# Exploring a nanobody interface with citrate lyase acyl carrier protein

The target is bacterial citrate lyase acyl carrier protein.

Target sequence: MNIKKQAISGTLLSNDCLVAIEPGDGDIEIQIESIVKDAFGDQIEKAIREKLSEMNIVSCRVKIEDKGALDCTIKARVEVAVNRSYE

Starting nanobody, numbered sequentially along its chain: QVQLVEYGGGSVQAGGYLRLSCVASGSISSFDILGWYRQAPGKERELVASIYRSGITDYADSVKGRFTISRDNAKNTVYLQMNSLKPEDTAVYYCAALKVTFDWIRYWGQGTQVTVSS

This is the structural model for those sequences.
Amino acid sequence: MNIKKQAISGTLLSNDCLVAIEPGDGDIEIQIESIVKDAFGDQIEKAIREKLSEMNIVSCRVKIEDKGALDCTIKARVEVAVNRSYE
Amino acid sequence: QVQLVEYGGGSVQAGGYLRLSCVASGSISSFDILGWYRQAPGKERELVASIYRSGITDYADSVKGRFTISRDNAKNTVYLQMNSLKPEDTAVYYCAALKVTFDWIRYWGQGTQVTVSS
Repeated sequence: MNIKKQAISGTLLSNDCLVAIEPGDGDIEIQIESIVKDAFGDQIEKAIREKLSEMNIVSCRVKIEDKGALDCTIKARVEVAVNRSYE
Repeated sequence: QVQLVEYGGGSVQAGGYLRLSCVASGSISSFDILGWYRQAPGKERELVASIYRSGITDYADSVKGRFTISRDNAKNTVYLQMNSLKPEDTAVYYCAALKVTFDWIRYWGQGTQVTVSS
């Protein structure tokens, strides 16, 4: 499956995150802005990469602005953004 | 380059209502997300309500069922109808616009004070 267009998912409410995805240049690039980045940035990146791998995405750009979301919320927002990006 | 100006703030008794307006100097239909934030003295600015380009809306739990966000693209205006106001709603309210395409560009208004007395 290939990312075809930019798409977004989620909110900037507390305990949520806003995820944007767009087509990549042959790899996965992840940009994280999080209120807990110093403590949990690696875990946030891992959650994103795990969901992308599960969905067979090998090329995209992802930006996430996290307001303290649980890993399961992050994965759900990524999945919805990917699904919205298909054409 | 877009300016946002809030109107409609003021003082009201608990249980009352106010309607805030946010007028943009340019087209609001180009933004992915429009929203209202608030900041009480000594607290962090928090998102209260947002409206997406699609028309989908989201609300903070503390205001759900009492506040309604809406927009009028022809007037380049975003509204916040605030019903059943509580003293805890006292804050400066800010309008915000987010454009996610290409780079994340965020615009803020200067804010309007809302005071709810018991």

Every structure and binding outcome here is computed rather than measured.

## W104E/R106N

Q: In the binder's CDR3 loop, W104 rests against target L18, A20, K63 and E65, while R106 forms a salt bridge with that same E65. Say we engineer in W104E/R106N. Gain, loss, or no real change in predicted binding?

A: A large loss, and the variant cannot be placed reliably on the target. Removing a broad aromatic surface and a charge pair, while adding negative charge near target E65, probably undermines this patch.

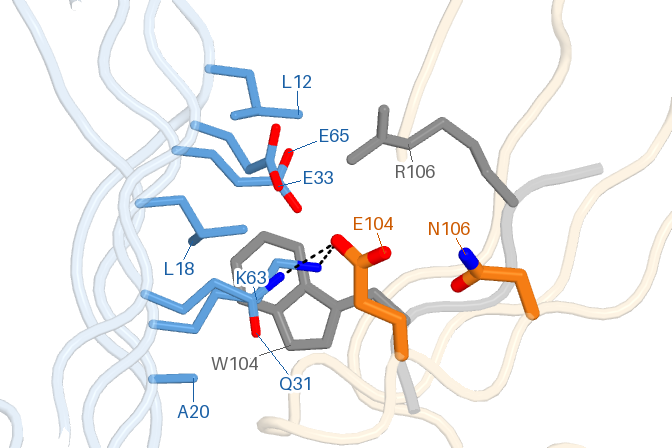
W104E/R106N near target L18, A20, K63 and E65, with old side chains gray, new ones orange and target residues blue. Dashes in these pictures mark polar contacts in a single prediction; the text goes by what most predictions agree on, which may be fewer bonds.

## D32F/L98M

Q: Binder D32 in CDR1 grazes target I8, and binder L98 in CDR3 grazes target L18. Our budget covers only variants predicted to improve binding. Does D32F/L98M qualify?

A: It doesn't; predicted binding falls steeply, and no convincing bound arrangement emerges. The faint original contacts don't explain so large a drop.

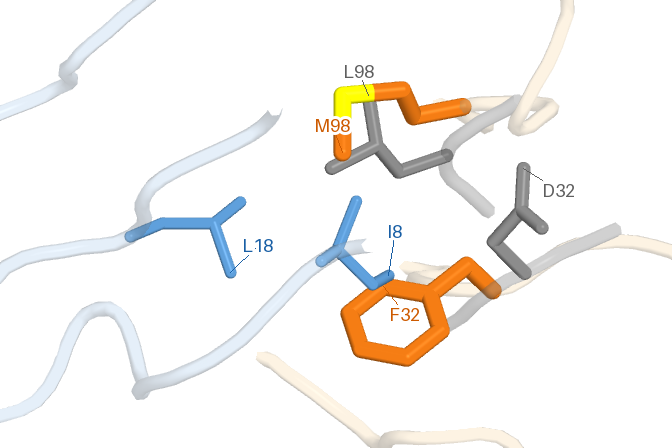
D32F/L98M beside target I8 and L18.

## Y52L/R106Y

Q: Binder Y52 in CDR2 leans on target I8 and hydrogen-bonds to the target's G10 backbone. Binder R106 pairs with target E65. Does Y52L/R106Y retain less predicted affinity than the baseline, still the starting design?

A: Yes, far less, with no dependable binding geometry. Leucine lacks the hydroxyl and tyrosine lacks the positive charge, so either lost interaction could be responsible.

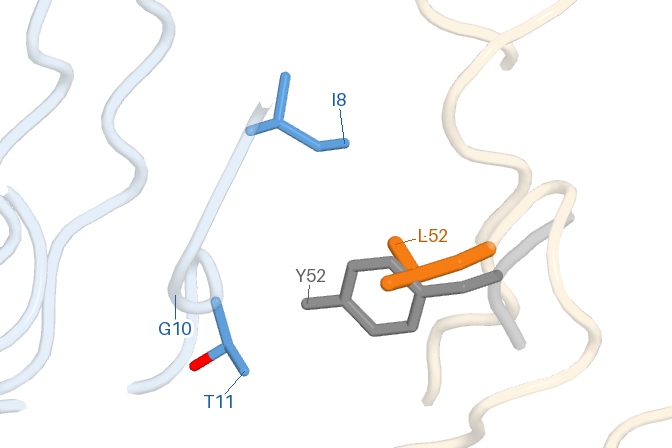
Y52L near target I8, G10 and T11.

## Y52H/Y59F

Q: Binder Y52 meets target I8 and G10, while Y59, also in CDR2, brushes target L13. Say we build Y52H/Y59F. Gain, loss, or no real change?

A: No real change in predicted binding, so the baseline stays. Binder H52 loses the hydrogen bond and only skims target I8, and binder F59 still brushes target L13. That bond appears dispensable here, which casts suspicion on R106Y in the previous variant.

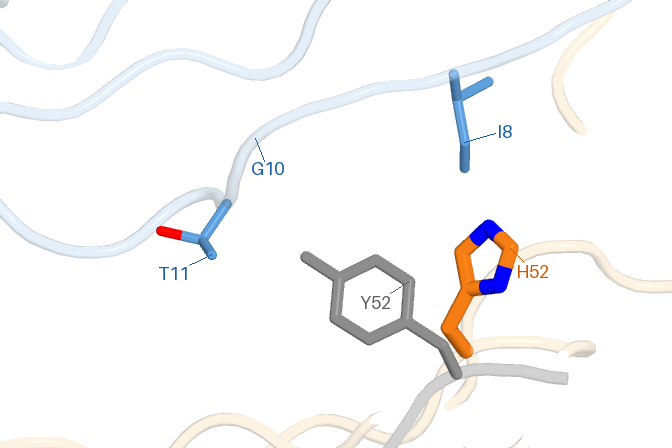
Y52H beside target I8, G10 and T11.

## V100L/F102H/D103L

Q: In CDR3, V100 contacts target I8 and makes a backbone hydrogen bond to target Q6. Binder F102 grazes that Q6, and binder D103 has no steady partner. Does V100L/F102H/D103L earn a place in our budget?

A: It does; predicted binding rises, and this becomes the baseline. Binder L100 lies against target Q6, A7 and I8, and binder H102 skims target Q6 and E22. Binder L103 settles across target A20, I21, E22, R61, V62 and K63, with a backbone hydrogen bond to E22. Binder I33 and Y52 ease away from target I8.

Leucine at 103 plausibly suits these strands because even their charged residues offer nonpolar stems to rest on, though no single replacement can take the credit.

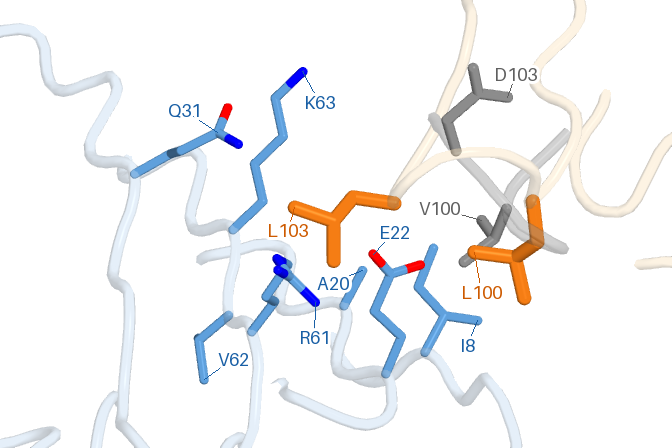
D103L and V100L near target I8, A20, E22, R61 and K63, with the old binder laid onto the new pose.

## I33L/L103I

Q: Binder I33 in CDR1 now only brushes target I8 and L18, while binder L103 spans target A20 to E22 and R61 to K63. Does I33L/L103I retain less predicted affinity than the baseline?

A: Yes, it retains less. Binder I103 keeps the backbone bond but loses its packing against target A20 and I21, as binder W104 does against target I64. This seems to outweigh new contacts: binder L33 with target L18, binder Y52 and L98 with target I8, and a backbone bond from binder T101 to target Q6. Isoleucine's earlier branching may fit the strands less well.

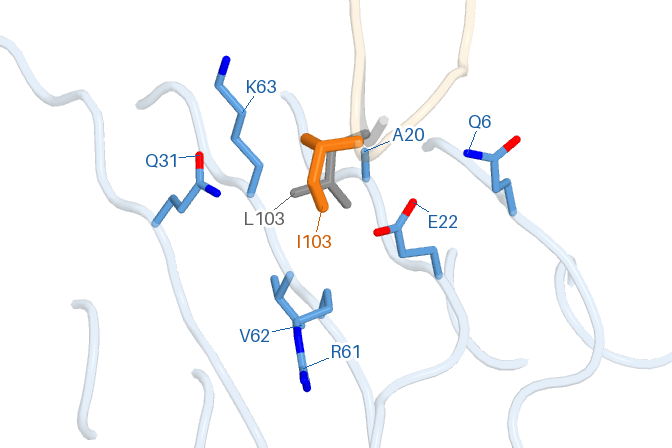
L103I among target A20, E22, R61, V62 and K63.

## Y52I/T101L

Q: Binder Y52 bonds to the target's G10 backbone, and T101 in CDR3 lightly meets target Q6. Suppose we introduce Y52I/T101L. Gain, loss, or no real change?

A: No real change is predicted, and the baseline stands. Binder I52 has no lasting contact, and binder L101 stays at the fringe of target Q6. Again, the tyrosine's bond looks optional.

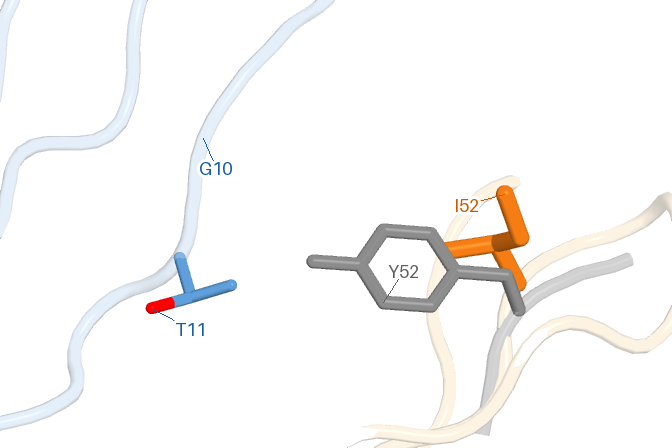
Y52I near target G10 and T11.

## T101V/L103F

Q: Binder T101 grazes target Q6, and binder L103 covers the strands around target E22 and V62. If we pay only for improvements, does T101V/L103F qualify?

A: It doesn't; predicted binding goes down. Binder F103 reaches target Q31 but gives up target I21 and the backbone bond to E22. Both new residues make backbone bonds to target Q6, and binder H102 bonds to target E22. Binder L100 loses target A7, and binder W104 trades target I64 for I8. The bulkier ring may push the loop into a poorer fit.

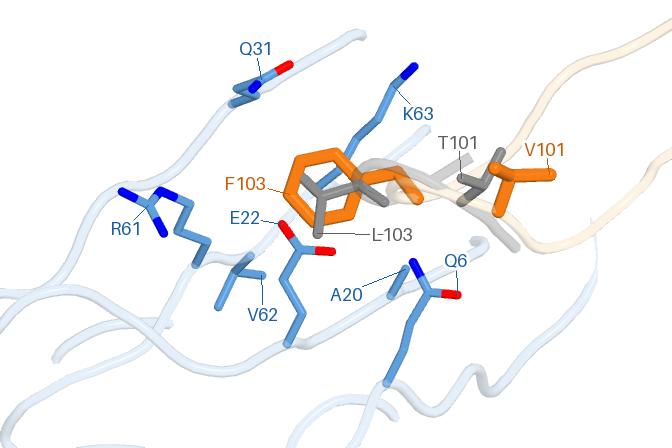
T101V/L103F beside target Q6, A20, E22, Q31 and K63.

## L100V/L103G/W104F

Q: Binder L100 covers target Q6 to I8, while binder L103 and W104 share the strands around target A20 and K63. Does L100V/L103G/W104F hold less predicted affinity than the baseline?

A: Yes, it holds less. Binder F104 keeps the tryptophan's partners, binder V100 bonds to target Q6 through the backbone, and binder I33 and Y52 return to target I8. But binder G103 only skims target Q31 and K63. Losing that leucine's surface, and loosening the loop with glycine, is a likely cause.

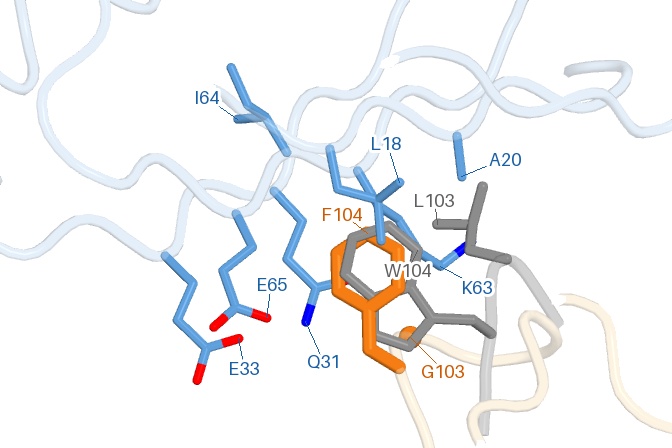
W104F and L103G near target L18, A20, K63, I64 and E65.

## D58R/L100H

Q: Binder D58 in CDR2 brushes target T11 and L13, and binder L100 rests on target Q6, A7 and I8. Say we make D58R/L100H. Gain, loss, or no real change?

A: A large predicted loss, with no trustworthy placement of the binder. Polar histidine may suit target I8 poorly, or the long arginine may crowd the target's T11 loop.

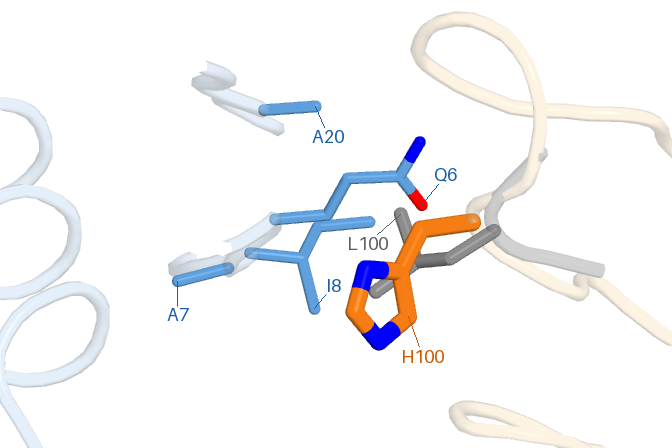
L100H beside target Q6, A7, I8 and A20.

## Y52H/T101A

Q: Binder Y52 hydrogen-bonds to target G10, and binder T101 sits at the edge of target Q6. Is Y52H/T101A an improvement our budget would cover?

A: It is; predicted binding goes up, and both replacements enter the baseline. Binder H52 only grazes target I8, as binder A101 does target Q6, so the contacts don't explain the gain. Y52H earlier appears in a neutral variant, which tentatively points to the alanine.

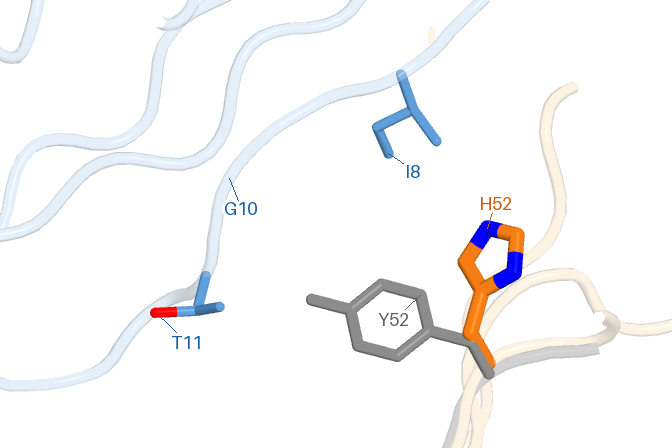
Y52H near target I8, G10 and T11.

## S54D/L98F

Q: Binder S54 in CDR2 has no steady partner, and binder L98 lightly touches target I8 and L18. Does S54D/L98F retain less predicted affinity than the baseline?

A: Yes, it retains less, although binder F98 now presses against target L12 and L18. Binder D54 still has no partner. The ring's bulk or the new charge may cost more than the extra contact returns.

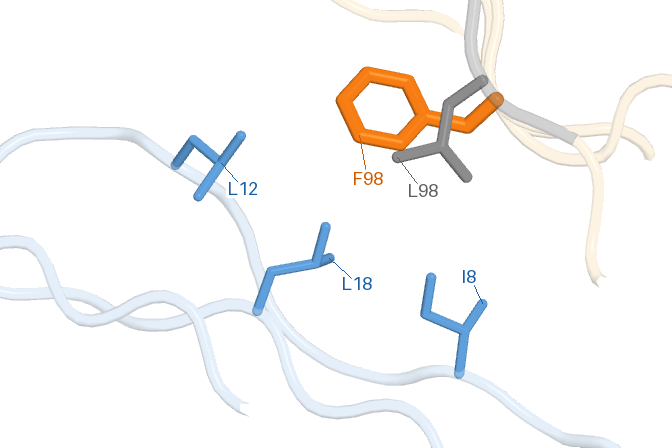
L98F beside target I8, L12 and L18.

## H52Y/D58V

Q: In this baseline, binder H52 skims target I8 and binder D58 rests against target T11. Say we engineer in H52Y/D58V. Gain, loss, or no real change?

A: A predicted gain, making this the baseline. Binder Y52 recovers its bond to the target's G10 backbone, and binder V58 lies against target T11. Valine may suit threonine's methyl group and the nearby target leucines better than a charged aspartate does, though the tyrosine could contribute too.

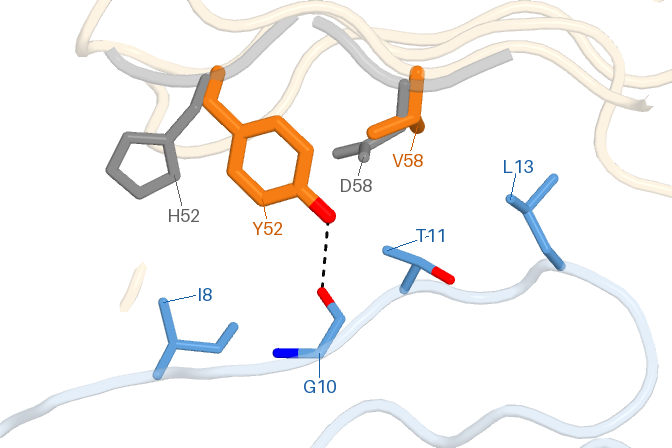
H52Y/D58V near target I8, G10, T11 and L13.

## T57I/V58D

Q: Binder T57 in CDR2 makes no lasting contact, while its neighbor V58 sits on target T11. Does T57I/V58D qualify for our budget?

A: It doesn't; predicted binding drops. Binder I57 finds no partner, and binder D58 only brushes target T11 and L13. This fits a preference for a nonpolar side chain at 58.

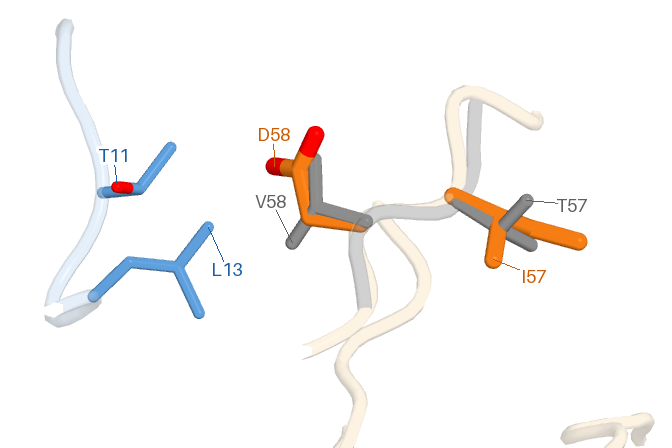
T57I/V58D beside target T11 and L13.

## Y52H/A101T

Q: Binder Y52 bonds to target G10, and binder A101 grazes target Q6. Does Y52H/A101T keep less predicted affinity than the baseline?

A: Yes, it keeps less. Binder H52 has no steady contact, and binder T101 only grazes target Q6. Since histidine is tolerated in earlier variants, losing the alanine may matter, though its contacts offer no reason.

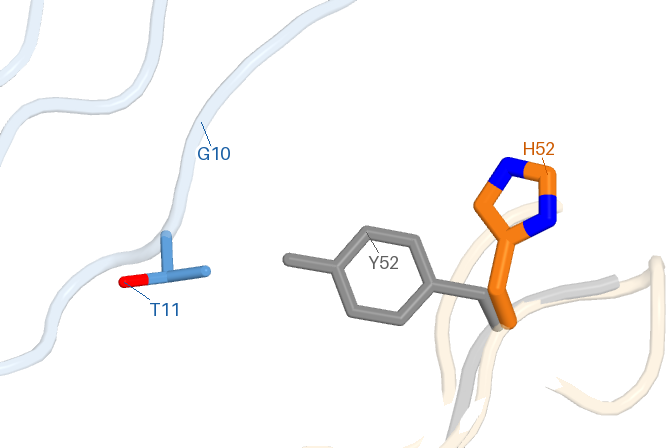
Y52H beside target G10 and T11.

## S30R/I56G/V58D

Q: Binder S30 in CDR1 and I56 in CDR2 lack steady partners, while binder V58 rests on target T11. Suppose we build S30R/I56G/V58D. Gain, loss, or no real change?

A: A predicted loss. Binder R30 and G56 remain unpartnered, binder D58 merely skims target T11 and L13, and binder Y52 loses its bond to target G10. Aspartate may weaken the packing while glycine loosens CDR2.

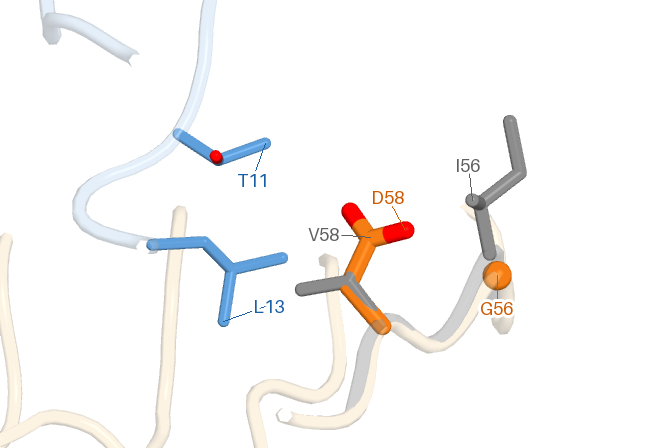
V58D and I56G near target T11 and L13.

## The best design and what the target wants

The best design carries D58V/V100L/T101A/F102H/D103L. It is predicted to bind far better than the start, with moderate confidence in its modelled interface.

Final sequence: QVQLVEYGGGSVQAGGYLRLSCVASGSISSFDILGWYRQAPGKERELVASIYRSGITVYADSVKGRFTISRDNAKNTVYLQMNSLKPEDTAVYYCAALKLAHLWIRYWGQGTQVTVSS

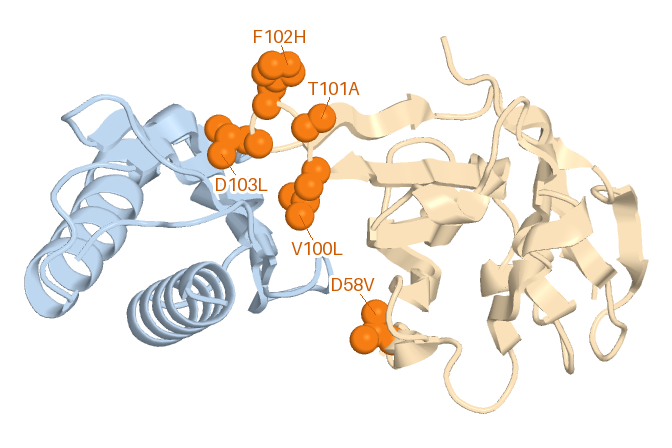
The whole final complex, with the target pale blue, the binder pale orange and side chains that differ from the start as orange spheres.

The predictions favor a CDR3 that lays hydrophobic side chains across the target's strands. Binder L100 covers target Q6 to I8, binder L103 bridges the strands carrying target A20 and V62, and binder W104 spreads its ring between target I8, L18 and E65. Beside them, binder R106 supplies a positive charge for target E65.

Along the target's G10 to L13 loop, the predictions favor mostly nonpolar contact, with binder V58 on target T11 and framework Y37 and L47 on target L12. The hydrogen bond from binder Y52 seems optional, and a small alanine at binder position 101 is tentatively preferred.

The predictions argue against isoleucine, phenylalanine or glycine at binder position 103, a polar residue at 100, charge at 58 or 104, replacing L98 with methionine or phenylalanine, and removing R106. Each warning comes from combined replacements, so it remains an inference about that position.